The target is a bacterial NifU family protein.

Target sequence: MTNDPLTITDAADASETTDTESDSEVTFEPIDLDTLNETIEYIRPALQSDGGDMVLLGANEGKVTIQLVGACGGCPMSTMTLTAGIERILRDRVPGVNEVIAV

Starting nanobody sequence: QVQLVESGGGVVQPGRSLRLSCAASGFTSDVIVEGWYRQAPGKQRELVASINIVFGTINYADSVKGRFTISRDNSKNTMYLQMNSLKPEDTAVYYCATKVWEDGETPYYWGQGTQVTVSS

A model of the two together, with the target as the first chain:
């Protein structure tokens, strides 16, 4: 049996609730924009320590859209890894965030 | 109030090893980066090794790659620097530092430093 690093975050969501047959479809909760902005400013120095930065482009319907810039923004593999980390933090700290999309 | 206390410095011969410890206490804020810096006489303080706590990335200065290893023990809130194959050019005061998030600011907190001297 192989443990995929992201299996817990996406596979469990696909199969669990008995009261909704569309188990990945959740009732929309508005993104708490004040908490989002505060959390972004917490994350930004961490990106800057690695030579990068980010720009918040939008927040709607559970989706936060960002642009990674500098050393963080040029490589697809680095972008995917950083976006997953940012997504984990935002989902944990910001009510209403379900996913993060890097463009 | 954040306090950082280094230990483990000393005088050693080239080729030997030392392990530095940095015990941290008083954190009430989110940690962003933890690291080891060093300053030799007449030189600017330079990064030796760091852990980006937010993203889990570890960075080493080129001069220490393969010889030094940074690690943490989360249960003891302690960071370590294992220094192997020490060279005279590693002689410096070594500082631990942590960059934290505090109410919209990202201050660094620094230890007082521990001397490492590598000489015959």
């Amino acid at each position: 049996m192989t443990n995929d690093p992201l299996t817990i975050t996406d596979a469990a969501d696909a199969s669990e609730t008995t009261d909704t047959e569309s188990d990945s479809e959740v009732t929309f909760e508005p993104i708490d924009l004040d908490t989002l902005n505060e959390t972004i400013e917490y994350i930004r120095p961490a990106l800057q320590s690695d030579g990068g930065d980010m720009v918040l482009l939008g927040a709607n319907e559970g989706k936060v859209t960002i642009q990674l810039v500098g050393a963080c923004g040029g490589c697809p593999m680095s972008t995917m890894t950083l976006t997953a980390g940012i997504e984990r933090i935002l989902r944990d700290r910001v009510p209403g965030v379900n996913e993060v999309i890097a463009v | 109030q954040v306090q950082l206390v280094e230990s483990g410095g000393g005088v050693v011969q080239p080729g030997r090893s030392l392990r530095l410890s940095c015990a941290a206490s008083g954190f009430t804020s989110d940690v962003i980066v933890e690291g080891w810096y060093r300053q030799a006489p007449g030189k600017q303080r330079e990064l030796v090794a760091s852990i980006n706590i937010v993203f889990g990335t570890i960075n080493y200065a080129d001069s220490v790659k393969g010889r030094f290893t940074i690690s943490r023990d989360n249960s003891k809130n302690t960071m370590y620097l294992q220094m192997n194959s020490l060279k005279p050019e590693d002689t410096a005061v070594y500082y631990c530092a942590t960059k934290v998030w505090e109410d919209g600011e990202t201050p660094y907190y620094w230890g007082q430093g521990t001397q490492v001297t590598v000489s015959s």

Structures and binding changes alike come from a model's prediction of each variant's interface, not from measurement.

## Mutant 1: positions 31 and 33

The binder's CDR1 takes two mutations, V to L at position 31 and V to I at position 33, and computed binding goes up. V31 only grazes target Y42, whereas L31 makes a backbone hydrogen bond to it. I33 keeps a faint contact with target S49 and adds another with P45. The larger side chains may settle the loop against the helical surface, though neither is tested alone. This mutant becomes the template, the design on which further mutations are made.

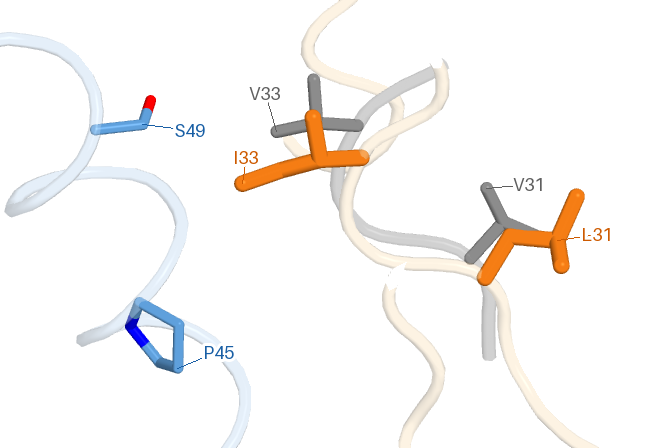
V to L at position 31 and V to I at position 33, with old side chains gray, new ones orange, and target P45 and S49 blue. In every panel, a dashed line is a polar contact in that particular model; the text goes by what most predictions agree on, which may be fewer bonds.

## Mutant 2: position 101

With W to R at position 101, in CDR3, the modelled interaction gets much weaker. The template's W101 lies against target E38, E41 and Y42, while the mutant cannot be placed reliably on the target. Arginine looks a natural partner for two glutamates, but in this loop its charge apparently does not make up for the lost ring. The template keeps W101.

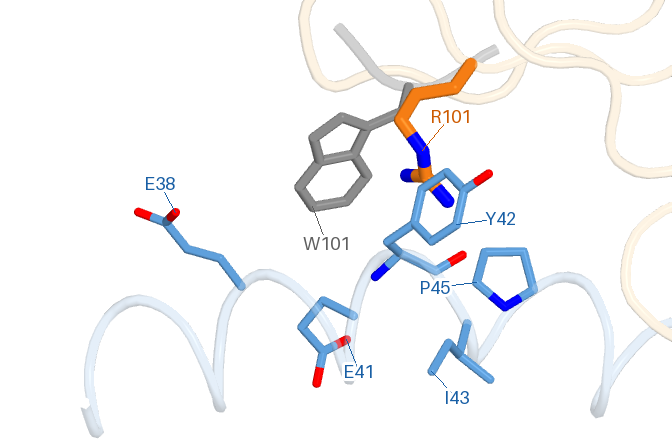
W to R at position 101, beside target E38, E41, Y42, I43 and P45.

## Mutant 3: position 30

Computed binding goes down with D to K at position 30, in CDR1. Both side chains rest on target Y42, but aspartate forms a salt bridge with target R93, whereas lysine puts a positive charge beside it. A hydrogen bond from binder N59 to target D50 also disappears. Trading attraction for repulsion probably contributes to the drop, and D30 stays.

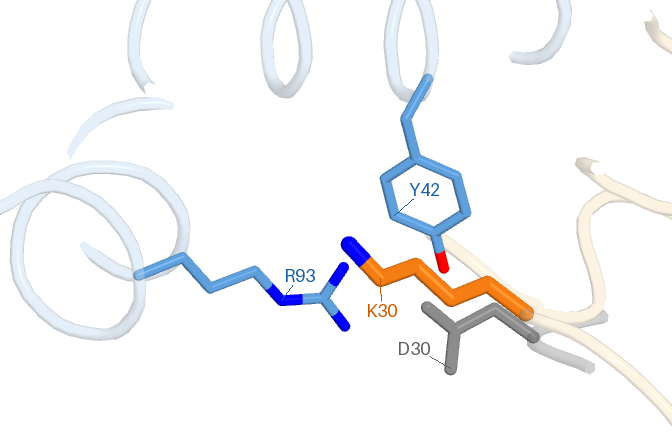
D to K at position 30, with target Y42 and R93.

## Mutant 4: position 57

Changing T to Y at position 57, in CDR2, makes the modelled interaction stronger. Threonine hardly reaches target D50. Tyrosine hydrogen-bonds to it and packs against target D50, P76 and M77. The longer side chain seems to span a gap, offering both a polar group for the carboxylate and a ring for the nonpolar neighbours. Y57 joins the template.

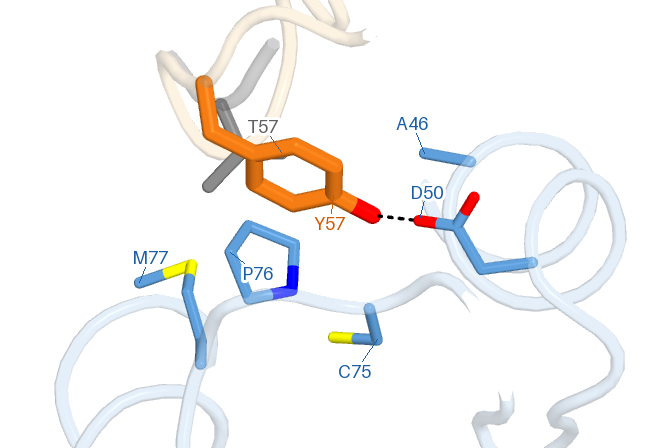
T to Y at position 57, among target A46, D50, C75, P76 and M77.

## Mutant 5: positions 31, 55 and 57

This mutant combines L to D at position 31, F to N at position 55 and Y to F at position 57. Computed binding goes down sharply, and no dependable complex emerges. In the template, F55 sits in a hydrophobic patch formed by target I43, A46, L47, L82 and I86, which should suit a small polar asparagine poorly. F57 also lacks the hydroxyl available to target D50, and D31 adds a charge to CDR1. These effects cannot be separated, and all three mutations are dropped.

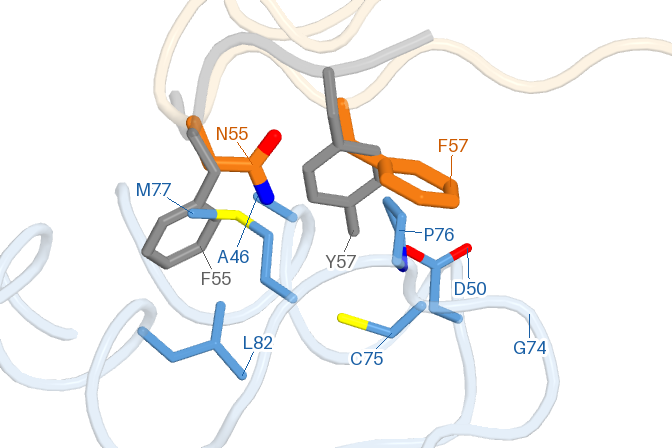
F to N at position 55 and Y to F at position 57, laid onto the template's pose near target A46, D50, M77 and L82.

## Mutant 6: position 101

W to R at position 101 returns, now on the template carrying Y57, and the modelled interaction again becomes far weaker. Tryptophan's packing against target E38, E41 and Y42 gives way to an uncertain placement of the whole binder. The added CDR2 contacts evidently do not compensate, so the template is unchanged.

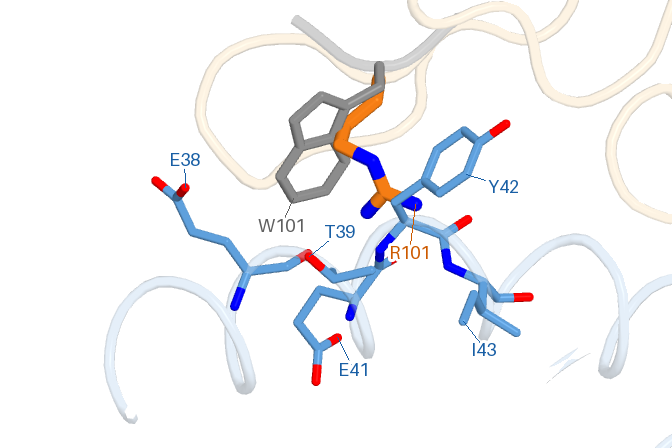
W to R at position 101, superimposed on the template's pose beside target E38, E41 and Y42.

## Mutant 7: positions 101, 103 and 107

When W to R at position 101 comes with D to S at position 103 and P to V at position 107, computed binding holds about level. R101 now packs where tryptophan did, on target E38, E41 and Y42, and adds a salt bridge to E38. Positions 103 and 107 have no lasting target contact before or after, so their influence is presumably indirect. Removing a rigid proline or a nearby negative charge could help CDR3 present the arginine. The template stays as it is.

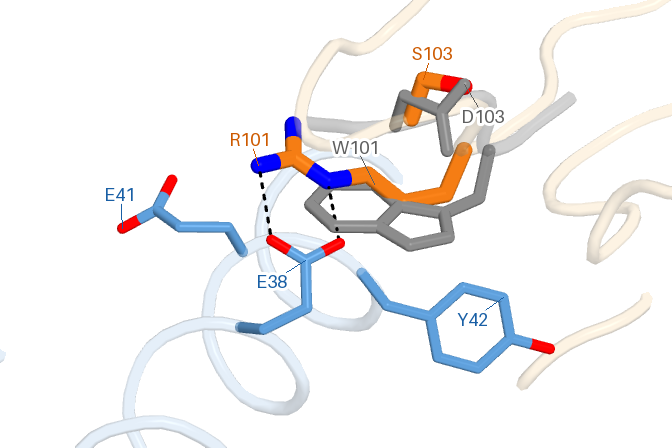
W to R at position 101 and D to S at position 103, with target E38, E41 and Y42.

## Mutant 8: position 103

On its own, D to S at position 103 leaves the modelled interaction essentially unchanged. Neither residue engages the target consistently, which fits a position whose charge matters little, at least alongside W101. The mutation is not kept.

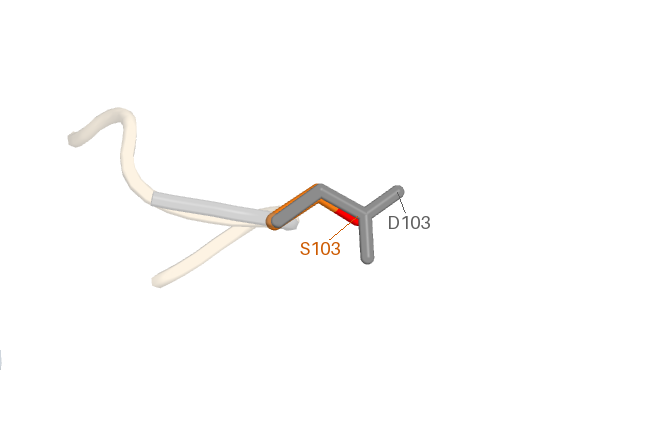
D to S at position 103, with no target residue near enough to draw.

## Mutant 9: positions 101, 107 and 108

CDR3 receives W to R at position 101, P to V at position 107 and Y to Q at position 108. Computed binding goes up. R101 preserves the packing on target E38, E41 and Y42 and forms the E38 salt bridge, although binder K99 loses its contact with target P45. Neither the old nor the new residues at 107 and 108 touch the target steadily, so contacts do not explain their role.

Both mutants that accommodate the switch to arginine share V107, suggesting that losing proline lets the loop adjust, but that mutation is never isolated. All three mutations enter the template.

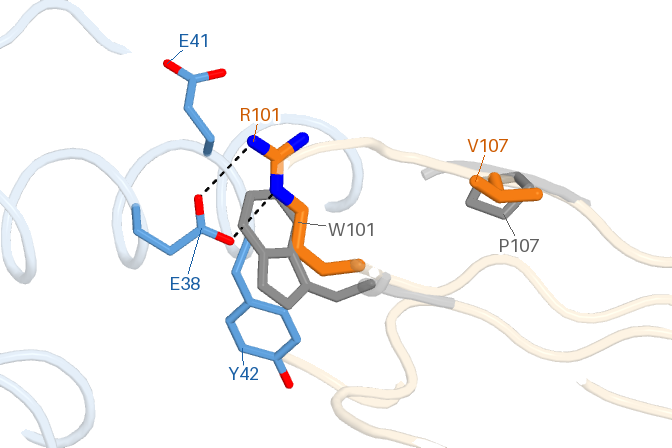
W to R at position 101 and P to V at position 107, with target E38, E41 and Y42.

## Mutant 10: positions 55 and 101

Pairing F to I at position 55 with R to K at position 101 makes the modelled interaction much weaker, with no trustworthy binding orientation. The template's F55 touches target I43, A46, L47, M77, L82 and I86, a patch that isoleucine may be too small to cover. Lysine keeps the charge that pairs with target E38 but lacks arginine's flat guanidinium group for packing. Either seemingly conservative mutation could be responsible, and neither is retained.

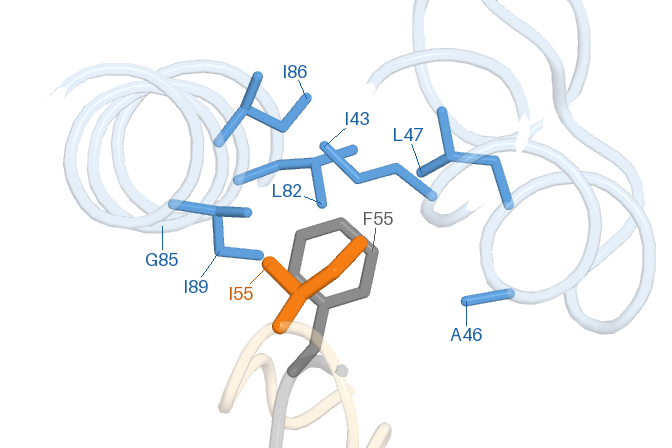
F to I at position 55, facing target I43, A46, L47, L82 and I86.

## Mutant 11: positions 57, 101 and 106

The mutations are Y to V at position 57, R to K at position 101 and T to L at position 106. Computed binding goes down steeply, and the binder's placement becomes uncertain. Valine cannot reproduce tyrosine's side-chain hydrogen bond to target D50 and has less reach toward P76 and M77. Lysine alters the partner of target E38, and leucine adds bulk where T106 meets target P45. K101 is shared with the previous mutant, making it suspect without proving it the cause. The template stands.

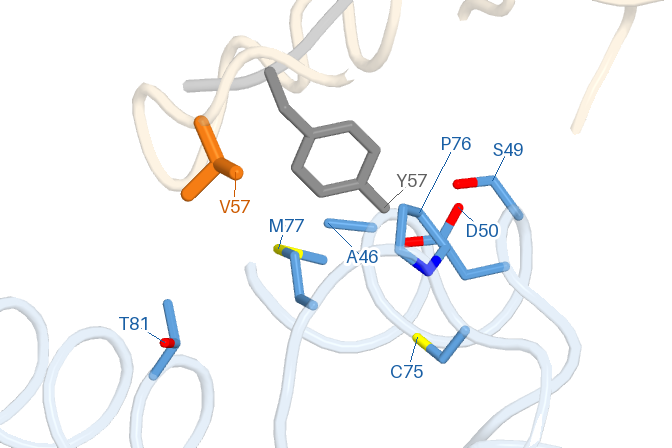
Y to V at position 57, near target D50, C75, P76 and M77.

## Mutant 12: position 31

L to Q at position 31 makes little difference to computed binding. The hydrogen bond to target Y42 persists, and because it uses the binder's backbone, it plausibly tolerates either side chain. Binder Y57 gains a contact with target C75, to no evident benefit. The template keeps L31.

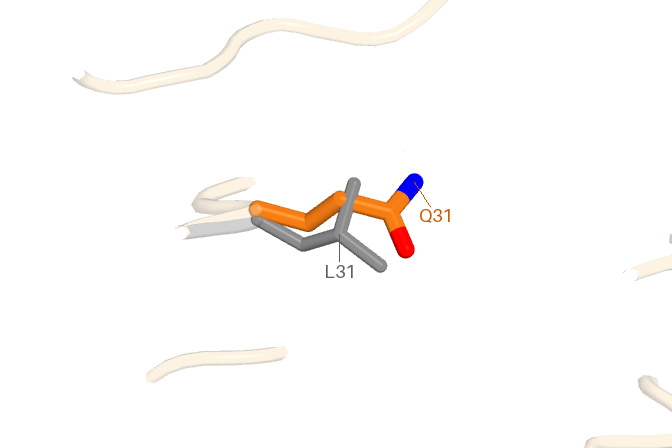
L to Q at position 31, with no target residue close enough to show.

## Mutant 13: positions 33, 55 and 57

With I to L at position 33, F to Q at position 55 and Y to H at position 57, the modelled interaction gets far weaker and no reliable arrangement is found. I33 only brushes target P45, A46 and S49, so the CDR2 mutations are the likelier causes. Glutamine brings a polar amide to the hydrophobic patch, and histidine may fall short of tyrosine's contacts with target D50, P76 and M77. None is isolated, and none is carried forward.

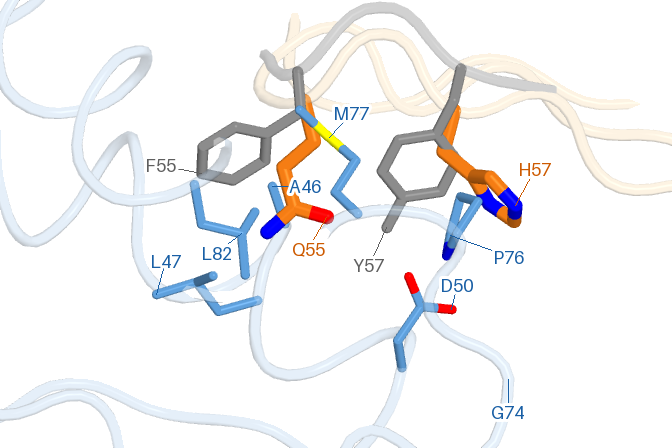
F to Q at position 55 and Y to H at position 57, laid onto the template's pose near target L47, D50, M77 and L82.

## Mutant 14: position 104

Computed binding goes up with G to R at position 104, in CDR3. Glycine makes only a glancing contact with target E38, while arginine packs against it and reaches target D34 to form a salt bridge. The long, positive side chain appears to extend the interface along the acidic helix face that R101 already uses. R104 is added to the template.

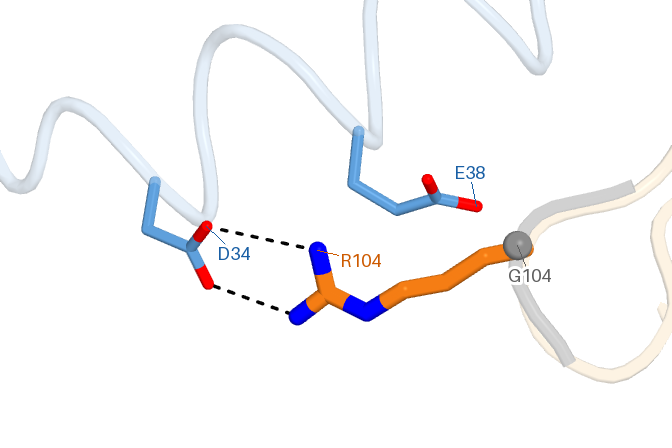
G to R at position 104, with target D34 and E38.

## Mutant 15: position 52

Mutating N to W at position 52, in CDR2, greatly weakens the modelled interaction. Asparagine hydrogen-bonds to the backbone of target A46, whereas the tryptophan mutant has no well-defined placement. Reaching the backbone implies a close approach, so a bulky indole probably both disrupts the bond and crowds the site. N52 remains.

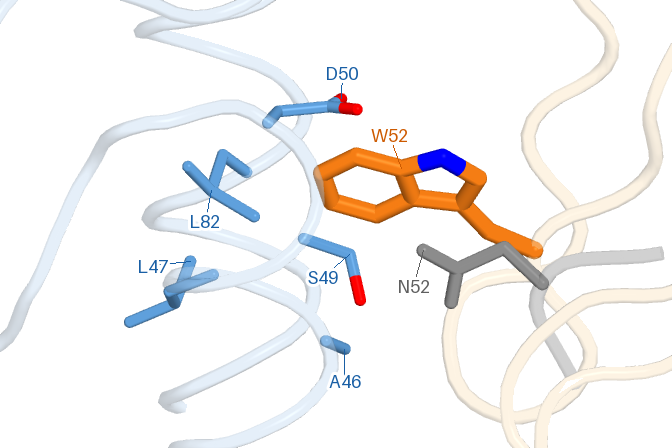
N to W at position 52, among target A46, L47, S49, D50 and L82.

## Mutant 16: position 30

After D to I at position 30, computed binding goes down. Isoleucine still lies against target Y42, but the salt bridge to target R93 is gone. Since both a neutral and a positive replacement lose ground, the negative charge itself seems useful. The template retains D30.

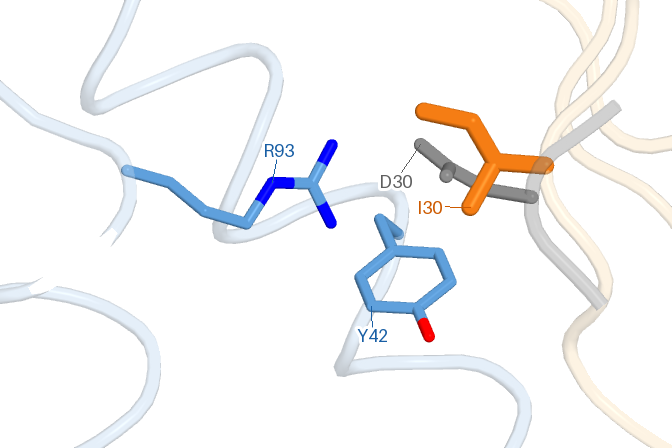
D to I at position 30, beside target Y42 and R93.

## Mutant 17: position 32

I to Y at position 32, in CDR1, leaves the modelled interaction much weaker. Isoleucine nestles against target Y42, P45 and A46, and with tyrosine the binder can no longer be positioned with confidence. The long aromatic side chain is probably too large for this spot on the helical surface. I32 is kept.

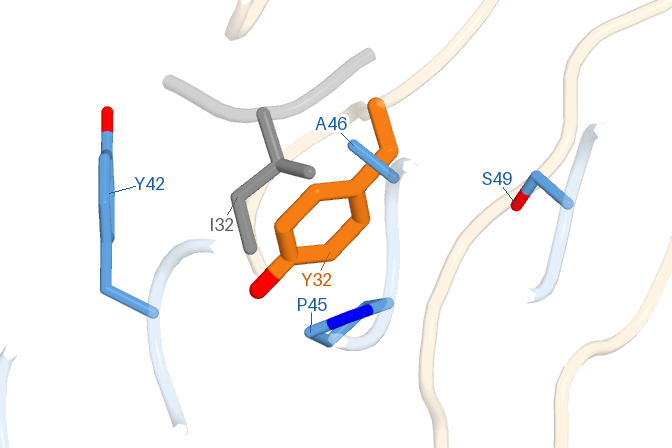
I to Y at position 32, facing target Y42, P45, A46 and S49.

## The resulting design

The best design is mutant 14, whose computed binding is far above that of the starting nanobody. It carries L31, I33, Y57, R101, R104, V107 and Q108, and its interface is predicted with confidence.

Final sequence: QVQLVESGGGVVQPGRSLRLSCAASGFTSDLIIEGWYRQAPGKQRELVASINIVFGYINYADSVKGRFTISRDNSKNTMYLQMNSLKPEDTAVYYCATKVREDRETVQYWGQGTQVTVSS

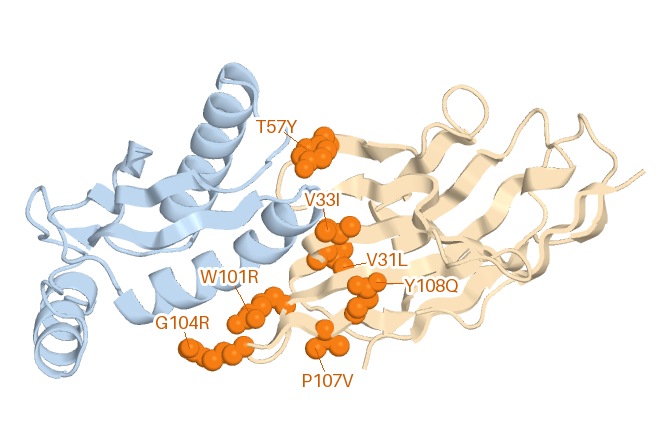
The whole final complex, with the target pale blue, the binder pale orange and side chains that differ from the start as orange spheres.

The predictions favor a closely fitted hydrophobic centre. Binder I32 and V54 share the surface around target Y42 and A46, T106 rests on target P45, and F55 covers target I43, A46, L47, L82 and I86. Position 32 suits a compact nonpolar side chain, and phenylalanine is the safest choice at 55, though its replacements all come with other mutations. Hydrogen bonds border this centre: from a small amide at 52 to the backbone of target A46, from tyrosine at 57 to target D50, and from the backbone at 31, where leucine or glutamine serves, to target Y42.

At the edges, the predictions favor complementary charges: aspartate at 30 for target R93, and arginines at 101 and 104 for target E38 and D34, respectively. R101 depends on its loop and is best carried together with V107 and Q108. The models argue against introducing R101 alone, removing the negative charge at 30, or putting large aromatics at 32 or 52. They also disfavor the tested combinations that shrink F55 or Y57 or place lysine at 101.